Engineer: The target is a FeoA family protein from Thermodesulfobacteriaceae: MPKLSKVNLGKRVKVVSVEGPPSVKQRLKEMGITPGVELQIVRIAPLADPVDVEVRGYHLSIRKKEAELIEVEVIG

The starting design is a 76-residue minibinder: SPMRELRDLVAELRRLAPGTVIILREGPGGRLPLRLGDLENSVDPARAGISPDQAARIMIAAAEMFRADVEEELAR

This is the structural model for those sequences.
């Protein structure tokens, strides 16, 4: 399963797991990045960093190093 | 309050990363945008189906991700 950092612009994904140090996992959880949540990649900056996603009613920029910790399943 | 916590964190980040444009918007049903360097996060509480306090907590978590990056850069 790919990491969020490797998913192409415009795809919809479902979060499978979040890896990394406990503090990083907690921050991503508090931002709403948890298993089962759907994201849509809405923008990828020129160096693939950051990646912008839409989650329901909010828009999040995620740094590449954190996006490399988020395992996803492409669903659309 | 979560909004006061967000404002305090934003003030701290401005001291750590001078020149970063940080914009907070509050209002009934309005978005809570936060711009931190090359990161741009926003929450529309009404669209997300959450309270303004919950939206502020999401924005706090997003800002903490930026803080970790700034502190890492300063530790070099």
């Amino acid at each position: 399963m790919p990491k969020l950092s490797k998913v192409n612009l415009g795809k919809r994904v479902k979060v499978v797991s979040v890896e990394g140090p406990p503090s990083v996992k907690q921050r991503l959880k508090e931002m709403g990045i948890t298993p089962g949540v759907e994201l849509q990649i809405v923008r990828i900056a020129p160096l693939a960093d950051p990646v912008d996603v839409e989650v329901r009613g909010y828009h999040l920029s995620i740094r590449k190093k954190e996006a490399e910790l988020i395992e996803v399943e492409v669903i659309g | 309050s979560p909004m006061r916590e967000l404002r305090d964190l934003v003030a701290e980040l401005r001291r750590l990363a001078p020149g970063t444009v940080i914009i907070l918007r509050e209002g009934p049903g309005g978005r809570l945008p936060l711009r931190l360097g090359d990161l741009e996060n926003s929450v529309d509480p009404a669209r997300a189906g959450i309270s303004p306090d919950q939206a502020a907590r999401i924005m706090i978590a997003a800002a903490e991700m930026f803080r970790a990056d700034v502190e890492e850069e300063l530790a070099r």

Where do they meet?

Analyst: The binder's third strand, L39 to V43, runs along the target strand carrying Y58 to S61, and the following loop lies against target G57. The binder's second helix covers target R27, E30 and M31, then reaches K65 with its own D69 and E72. Every structure and effect on binding discussed here is predicted by computation, not measured.

Engineer: The first round is R14K, in the binder's first helix. What happens?

Analyst: Predicted affinity rises sharply, and this becomes the parent sequence, the one on which new mutations are made. Neither arginine nor lysine has a steady contact with the target, so the interface does not explain the gain.

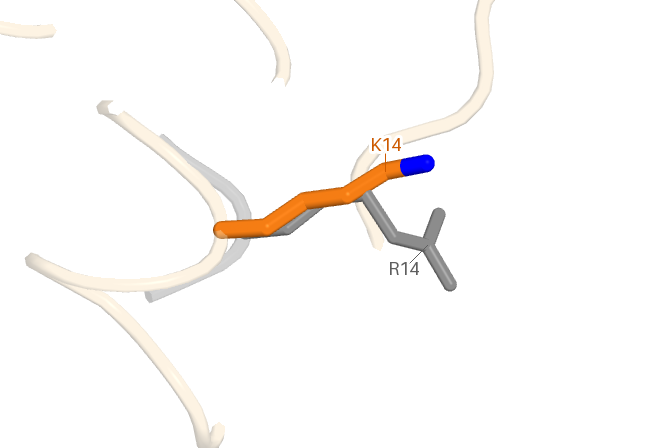
R14K, with the old side chain gray and the new one orange; target residues, blue in close-ups, are too distant to appear. These views use one predicted model apiece and draw its polar contacts as dashes; some don't hold up in repeat predictions, and the text doesn't count them.

Engineer: What about R47G, in the loop after the third strand?

Analyst: It comes out far behind in the prediction. R47 forms a salt bridge with target E54 and rests against target G57, whereas the glycine variant has no reliable placement on the target. Glycine removes the side chain and may also make the loop too flexible.

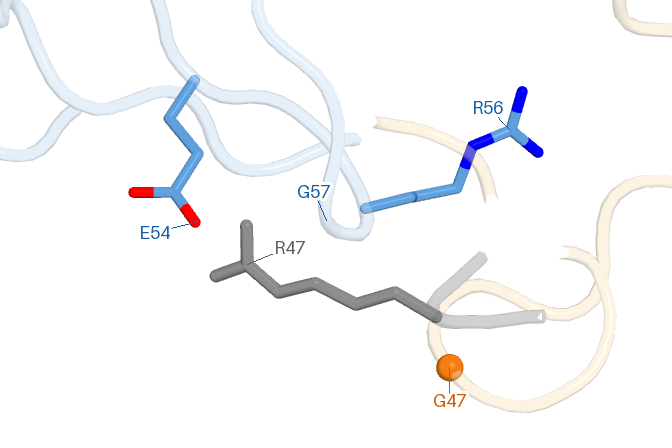
R47G beside target E54, R56 and G57.

Engineer: And V21P, in an earlier loop?

Analyst: Computed binding goes up, so P21 joins the parent sequence. Neither residue holds a contact with the target. Proline may stiffen the loop, though the contacts offer no explanation. Two salt bridges disappear, from binder R47 to target E54 and binder D69 to target R63, which suggests neither is essential.

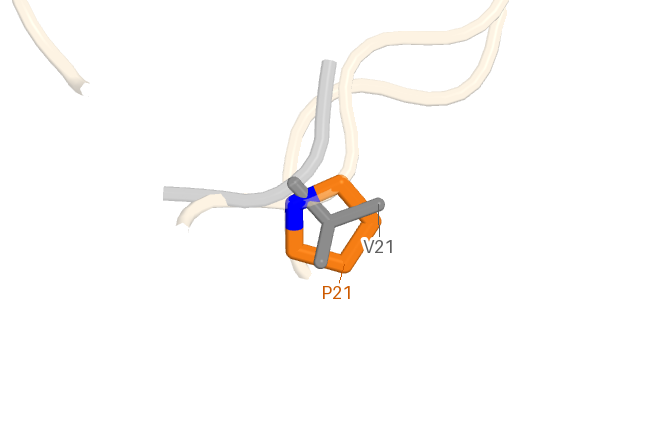
V21P, with no target residue near enough to draw.

Engineer: How does N41H do in the third strand?

Analyst: It is predicted to be harmless, with no real gain, and the parent sequence keeps N41. Both side chains hydrogen-bond to the backbone of target S61. The histidine ring adds packing against target L60 and S61, apparently to little effect.

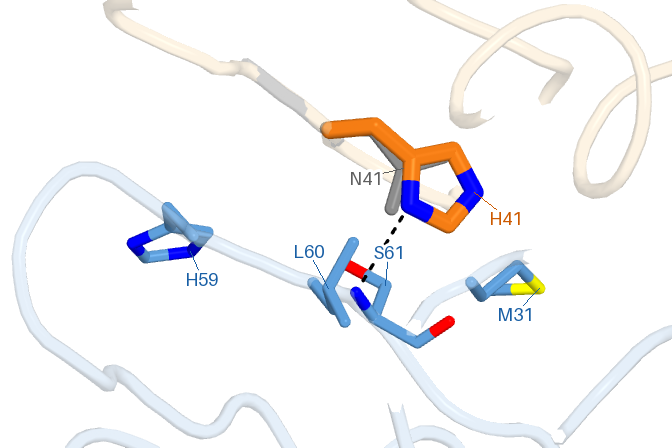
N41H among target M31, H59, L60 and S61.

Engineer: What does N41L+R47I+A48H+E64H do across the strand, loop and second helix?

Analyst: Predicted affinity falls steeply. Leucine touches target L60, but its side chain cannot hydrogen-bond to S61. Binder positions 47 and 48 let go of target G57 and Y58, and H64 stays against target R27 without glutamate's salt bridge. A new backbone pairing between binder E40 and target S61 does not compensate, and no single mutation can be blamed.

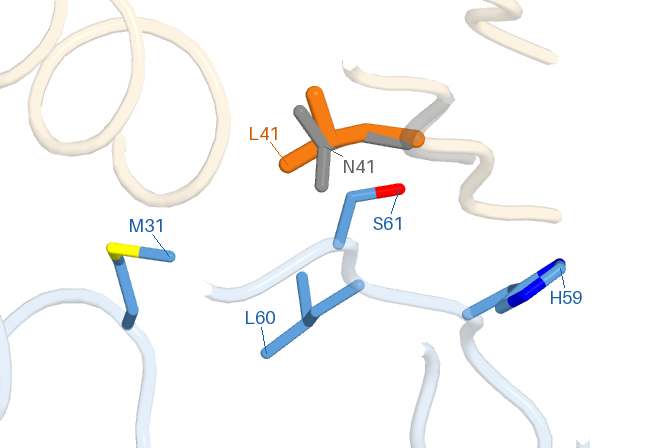
N41L with target M31, H59, L60 and S61.

Engineer: And L39Q+S42H+A61K+M65Q, in the strand and second helix?

Analyst: This set lands far behind in the prediction. It does add polar contacts: Q39 hydrogen-bonds to target S61 and R63, K61 pairs with target E30, and Q65 bonds to target R27, while H42 keeps its backbone link to target H59. However, position 65 loses target L28, and binder E40, A62 and E64 lose contacts too. The new bonds may not repay the lost packing and the cost of stripping water from polar groups.

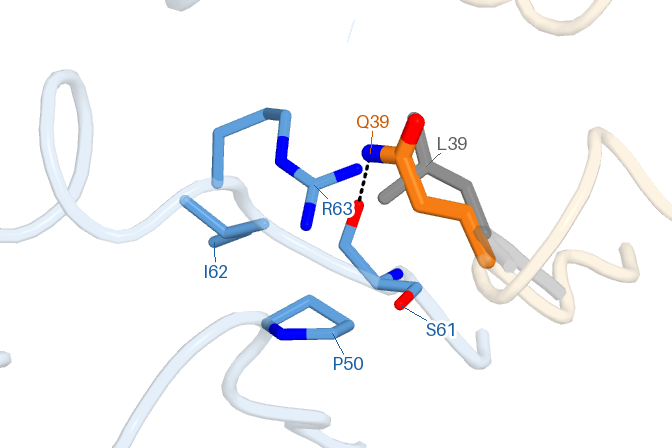
L39Q near target P50, S61, I62 and R63.

Engineer: What comes of D44N, just past the third strand?

Analyst: It is predicted to be very harmful. D44 bonds to target G57 backbone to backbone, which asparagine could also do, yet the variant has no dependable bound arrangement. The contact alone does not explain this; perhaps the carboxylate helps hold the loop in shape.

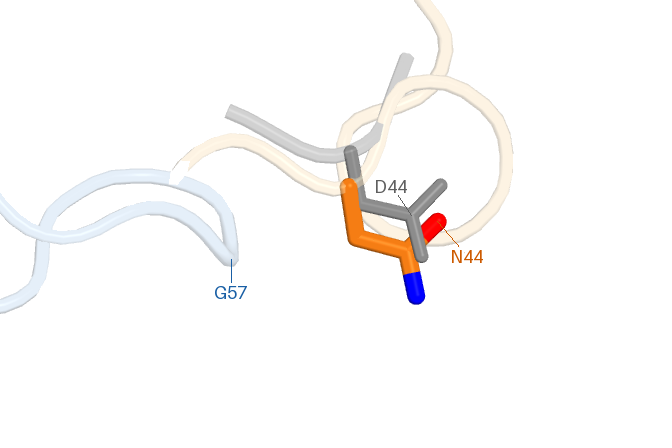
D44N next to target G57.

Engineer: How about E64P in the second helix?

Analyst: Computed binding goes down a long way. Proline still touches target R27 but cannot form the salt bridge. Binder M65 shifts from target R27 and L28 to M31, and binder D69 loses its bridge to target K65. Proline lacks the backbone NH that a helix uses, so it probably distorts this stretch.

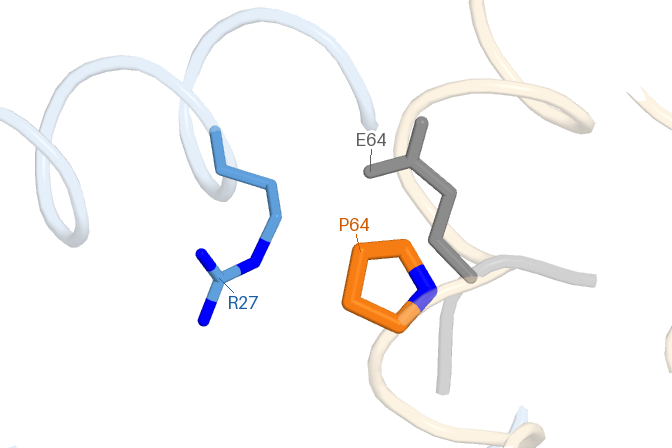
E64P by target R27, with the old binder laid onto the new pose.

Engineer: The next round is D38E+E40D+I58G+E64R. What is the result?

Analyst: Predicted affinity falls heavily. Loop residue 38 gives up its salt bridge with target R63, and strand residue 40 its backbone hydrogen bond to target S61. In the helix, G58 only grazes the target, much as I58 does, while R64 leaves target R27, plausibly through charge repulsion. Binder A61 also loses target E30. These effects cannot be separated.

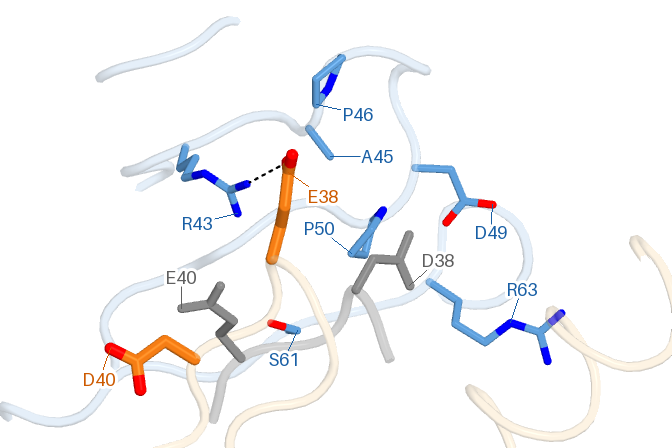
D38E+E40D with target residues including R43, P50, S61 and R63.

Engineer: What does D44Y do in the loop?

Analyst: Tyrosine comes out far behind in the prediction. The parent sequence has the backbone bond to target G57, but this variant cannot be placed with confidence. Since small asparagine fares similarly, losing aspartate seems a likelier cause than adding bulk.

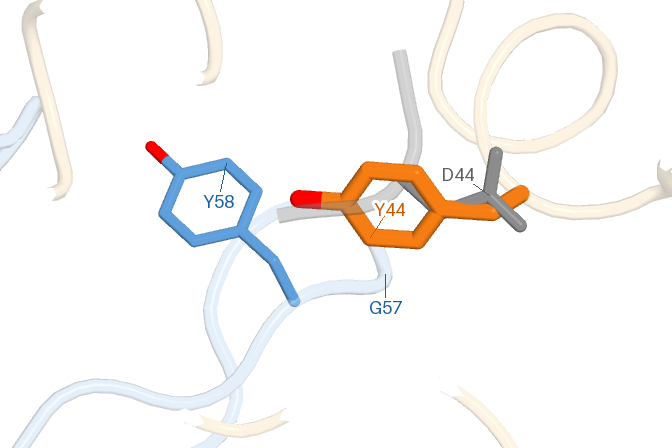
D44Y alongside target G57 and Y58.

Engineer: And E40N, in the strand?

Analyst: Computed binding is essentially unchanged, and E40 stays. Both residues reach target S61 through their backbone, so the side chain's charge appears to matter little.

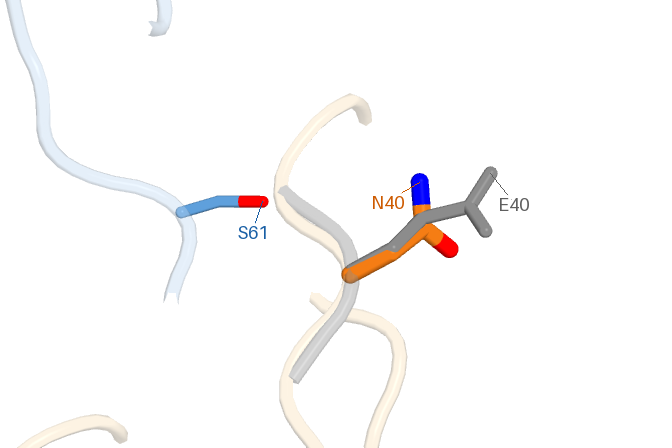
E40N opposite target S61.

Engineer: What about its neighbour, with L39F?

Analyst: The mutation is predicted to be strongly harmful. Phenylalanine sits against target P50, S61 and R63, as leucine does. But target R63 trades its salt bridge with binder D38 for one with D69, and binder A62 loses target M31. The larger ring may fit poorly enough to disturb its surroundings.

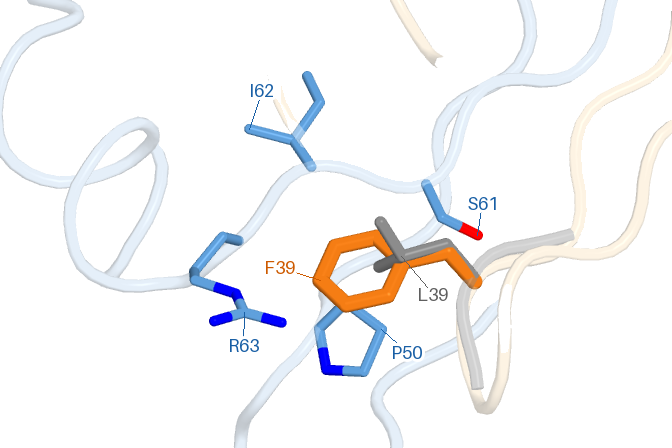
L39F against target P50, S61, I62 and R63.

Engineer: How does L39F+D44V+A61L+M65E fare?

Analyst: Predicted affinity falls drastically. No trustworthy complex emerges, so there are no new contacts to read. L39F and replacing D44 are each costly alone. M65E also puts a negative charge where methionine lies against target L28 and E66, though its share and that of A61L are unknown.

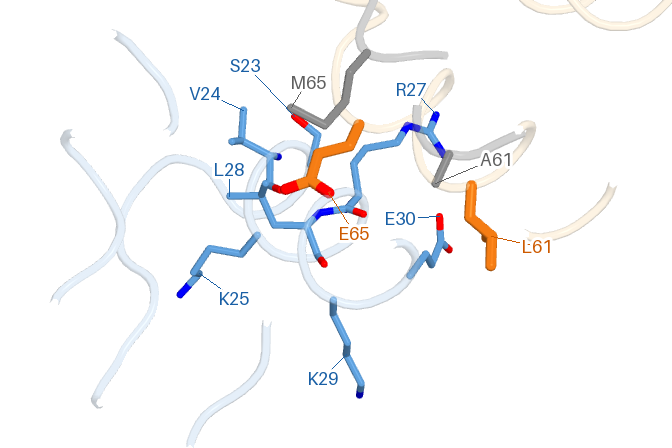
M65E+A61L laid onto the earlier design's pose, near target V24, R27, L28 and E30.

Engineer: What happens with A48E, in the loop after the strand?

Analyst: It comes out behind in the prediction. Alanine nestles against target G57 and Y58. Glutamate keeps the Y58 contact, hydrogen-bonds to the G57 backbone and adds a salt bridge to target R56. Those gains do not explain the decline; confining a long, charged side chain may cost more than they return.

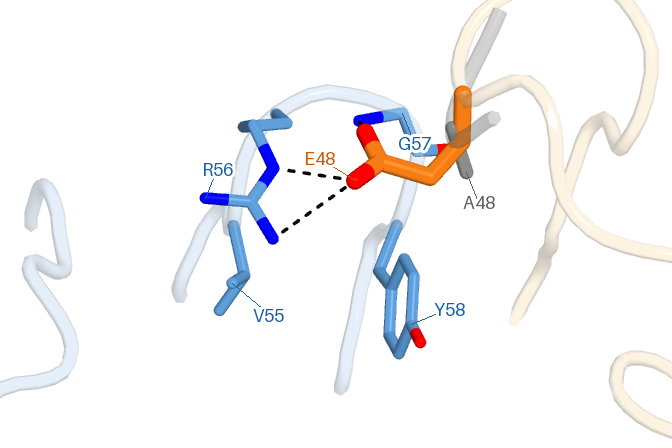
A48E beside target V55, R56, G57 and Y58.

Engineer: And L39I+V43A+D44P+R47L, along the strand and loop?

Analyst: Computed binding goes down sharply. In the parent sequence these positions touch a stretch from target P50 across Y58 to G57, while the variant's position on the target is uncertain. Losing D44 could be enough, so this says little about the other mutations.

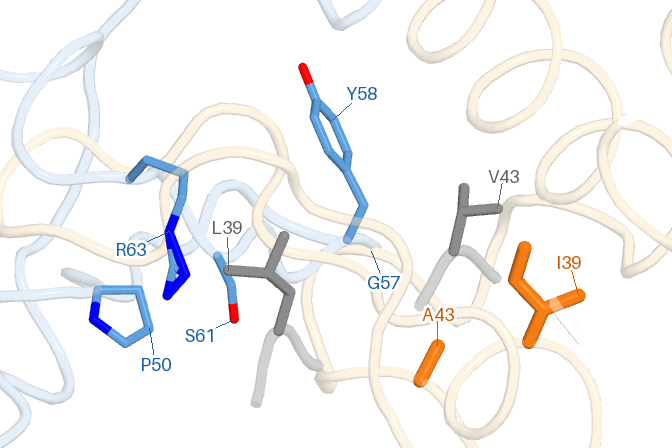
L39I+V43A laid onto the earlier design's pose, with target P50, G57, Y58, S61 and R63.

Engineer: What about L39F+E40H+V43A+A61V?

Analyst: The combination is predicted to be severely harmful, again with no reliable docking. Besides carrying L39F, it shrinks the side chain against target Y58 and enlarges the one against target E30 and M31. Either could add to the damage, but neither is tested alone.

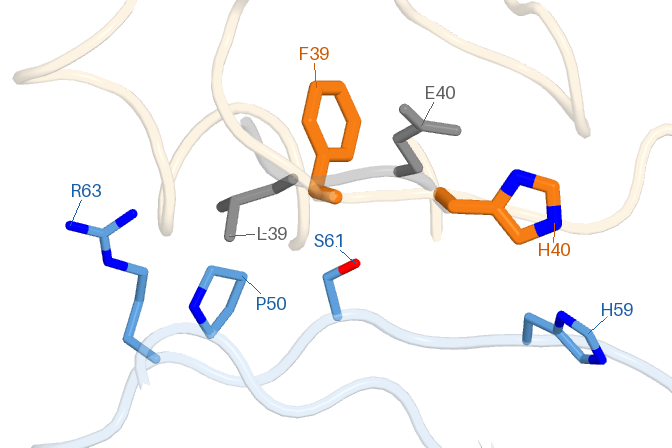
L39F+E40H near target P50, H59, S61 and R63.

Engineer: How does M65R do in the second helix?

Analyst: Predicted affinity falls a great deal. Methionine lies against target R27, L28 and E66. Arginine gains a salt bridge to E66, but loses L28 and brings its positive charge close to target R63. Despite the charged surroundings, this spot seems to prefer a nonpolar side chain.

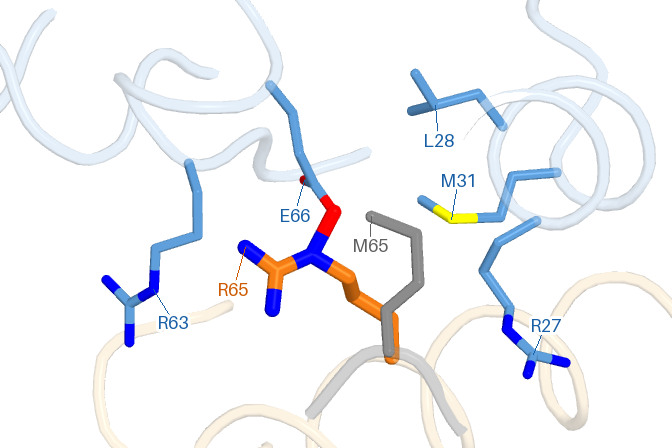
M65R among target R27, L28, M31, R63 and E66.

Engineer: What does E12L+E40P+N41H+M65L give?

Analyst: It comes out ahead in the prediction and becomes the parent sequence. L12, in the first helix, stays off the target. P40 replaces a backbone hydrogen bond with packing against target S61, and H41 keeps its bond to S61 while leaning on target L60 and S61. L65 remains nonpolar and trades target L28 for V24, and binder A61 now reaches target R27. N41H is neutral alone, and the gain cannot be assigned to any one mutation.

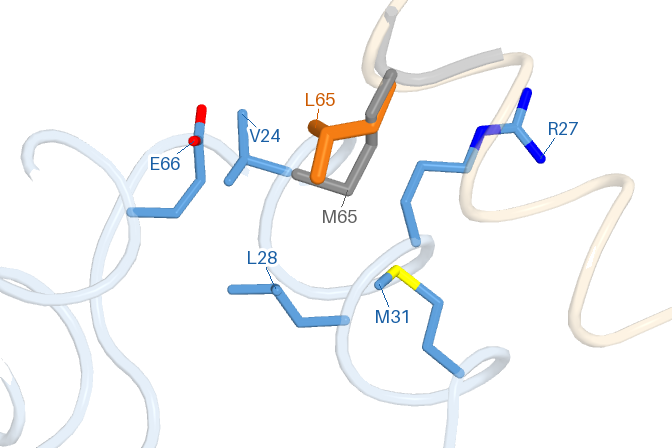
M65L with target V24, R27, L28, M31 and E66.

Engineer: And L39F+P40A+I50V+A61E on that sequence?

Analyst: Computed binding goes down steeply, so the set is not kept. The binder shifts, and none of the mutated residues holds a steady contact. Strand positions 39 and 40 leave target P50, S61 and R63, loop position 50 no longer brushes target Y58, and helix position 61 leaves target R27 and E30. Binder I58 also loses target M31. L39F is a likely contributor, and E61 may be repelled by target E30.

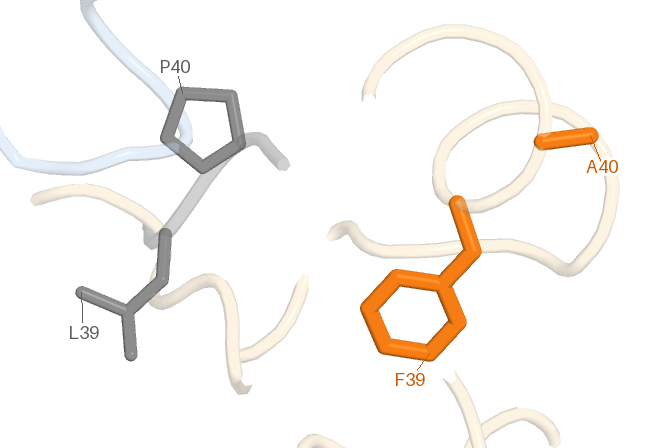
L39F+P40A, with the old binder laid onto the new pose and no target residue near enough to draw.

Engineer: Which design is best overall?

Analyst: The one carrying E12L+R14K+V21P+E40P+N41H+M65L, which is far ahead of the start in the prediction and has a confidently modelled interface: SPMRELRDLVALLKRLAPGTPIILREGPGGRLPLRLGDLPHSVDPARAGISPDQAARIMIAAAELFRADVEEELAR

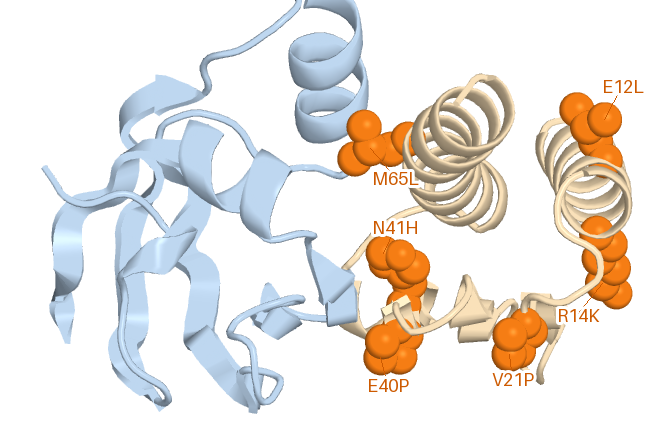
The final complex, with the target pale blue, the binder pale orange and side chains that differ from the start as orange spheres.

Engineer: So what does this target want from a binder?

Analyst: The predictions favor a strand laid along target G57 to S61, held by backbone bonds from binder S42 and D44. They favor leucine over phenylalanine at binder position 39, against target P50 and R63, and asparagine or histidine at 41 to bond with the target S61 backbone. Binder position 40 is more tolerant. The binder's loop does best with D44, R47 and a small A48, which joins V43 against target Y58.

On the binder's helix, they favor a nonpolar methionine or leucine at 65 and glutamate at 64, both beside target R27. Alanine at 61 also looks preferable, though its replacements come only in combinations. Binder D69 and E72 pair with target K65 but are never varied. Away from the interface, K14 and P21 each raise predicted affinity. The predictions argue against replacing D44, putting glycine at 47 or proline at 64, and trading nonpolar packing for extra salt bridges at 48 or 65.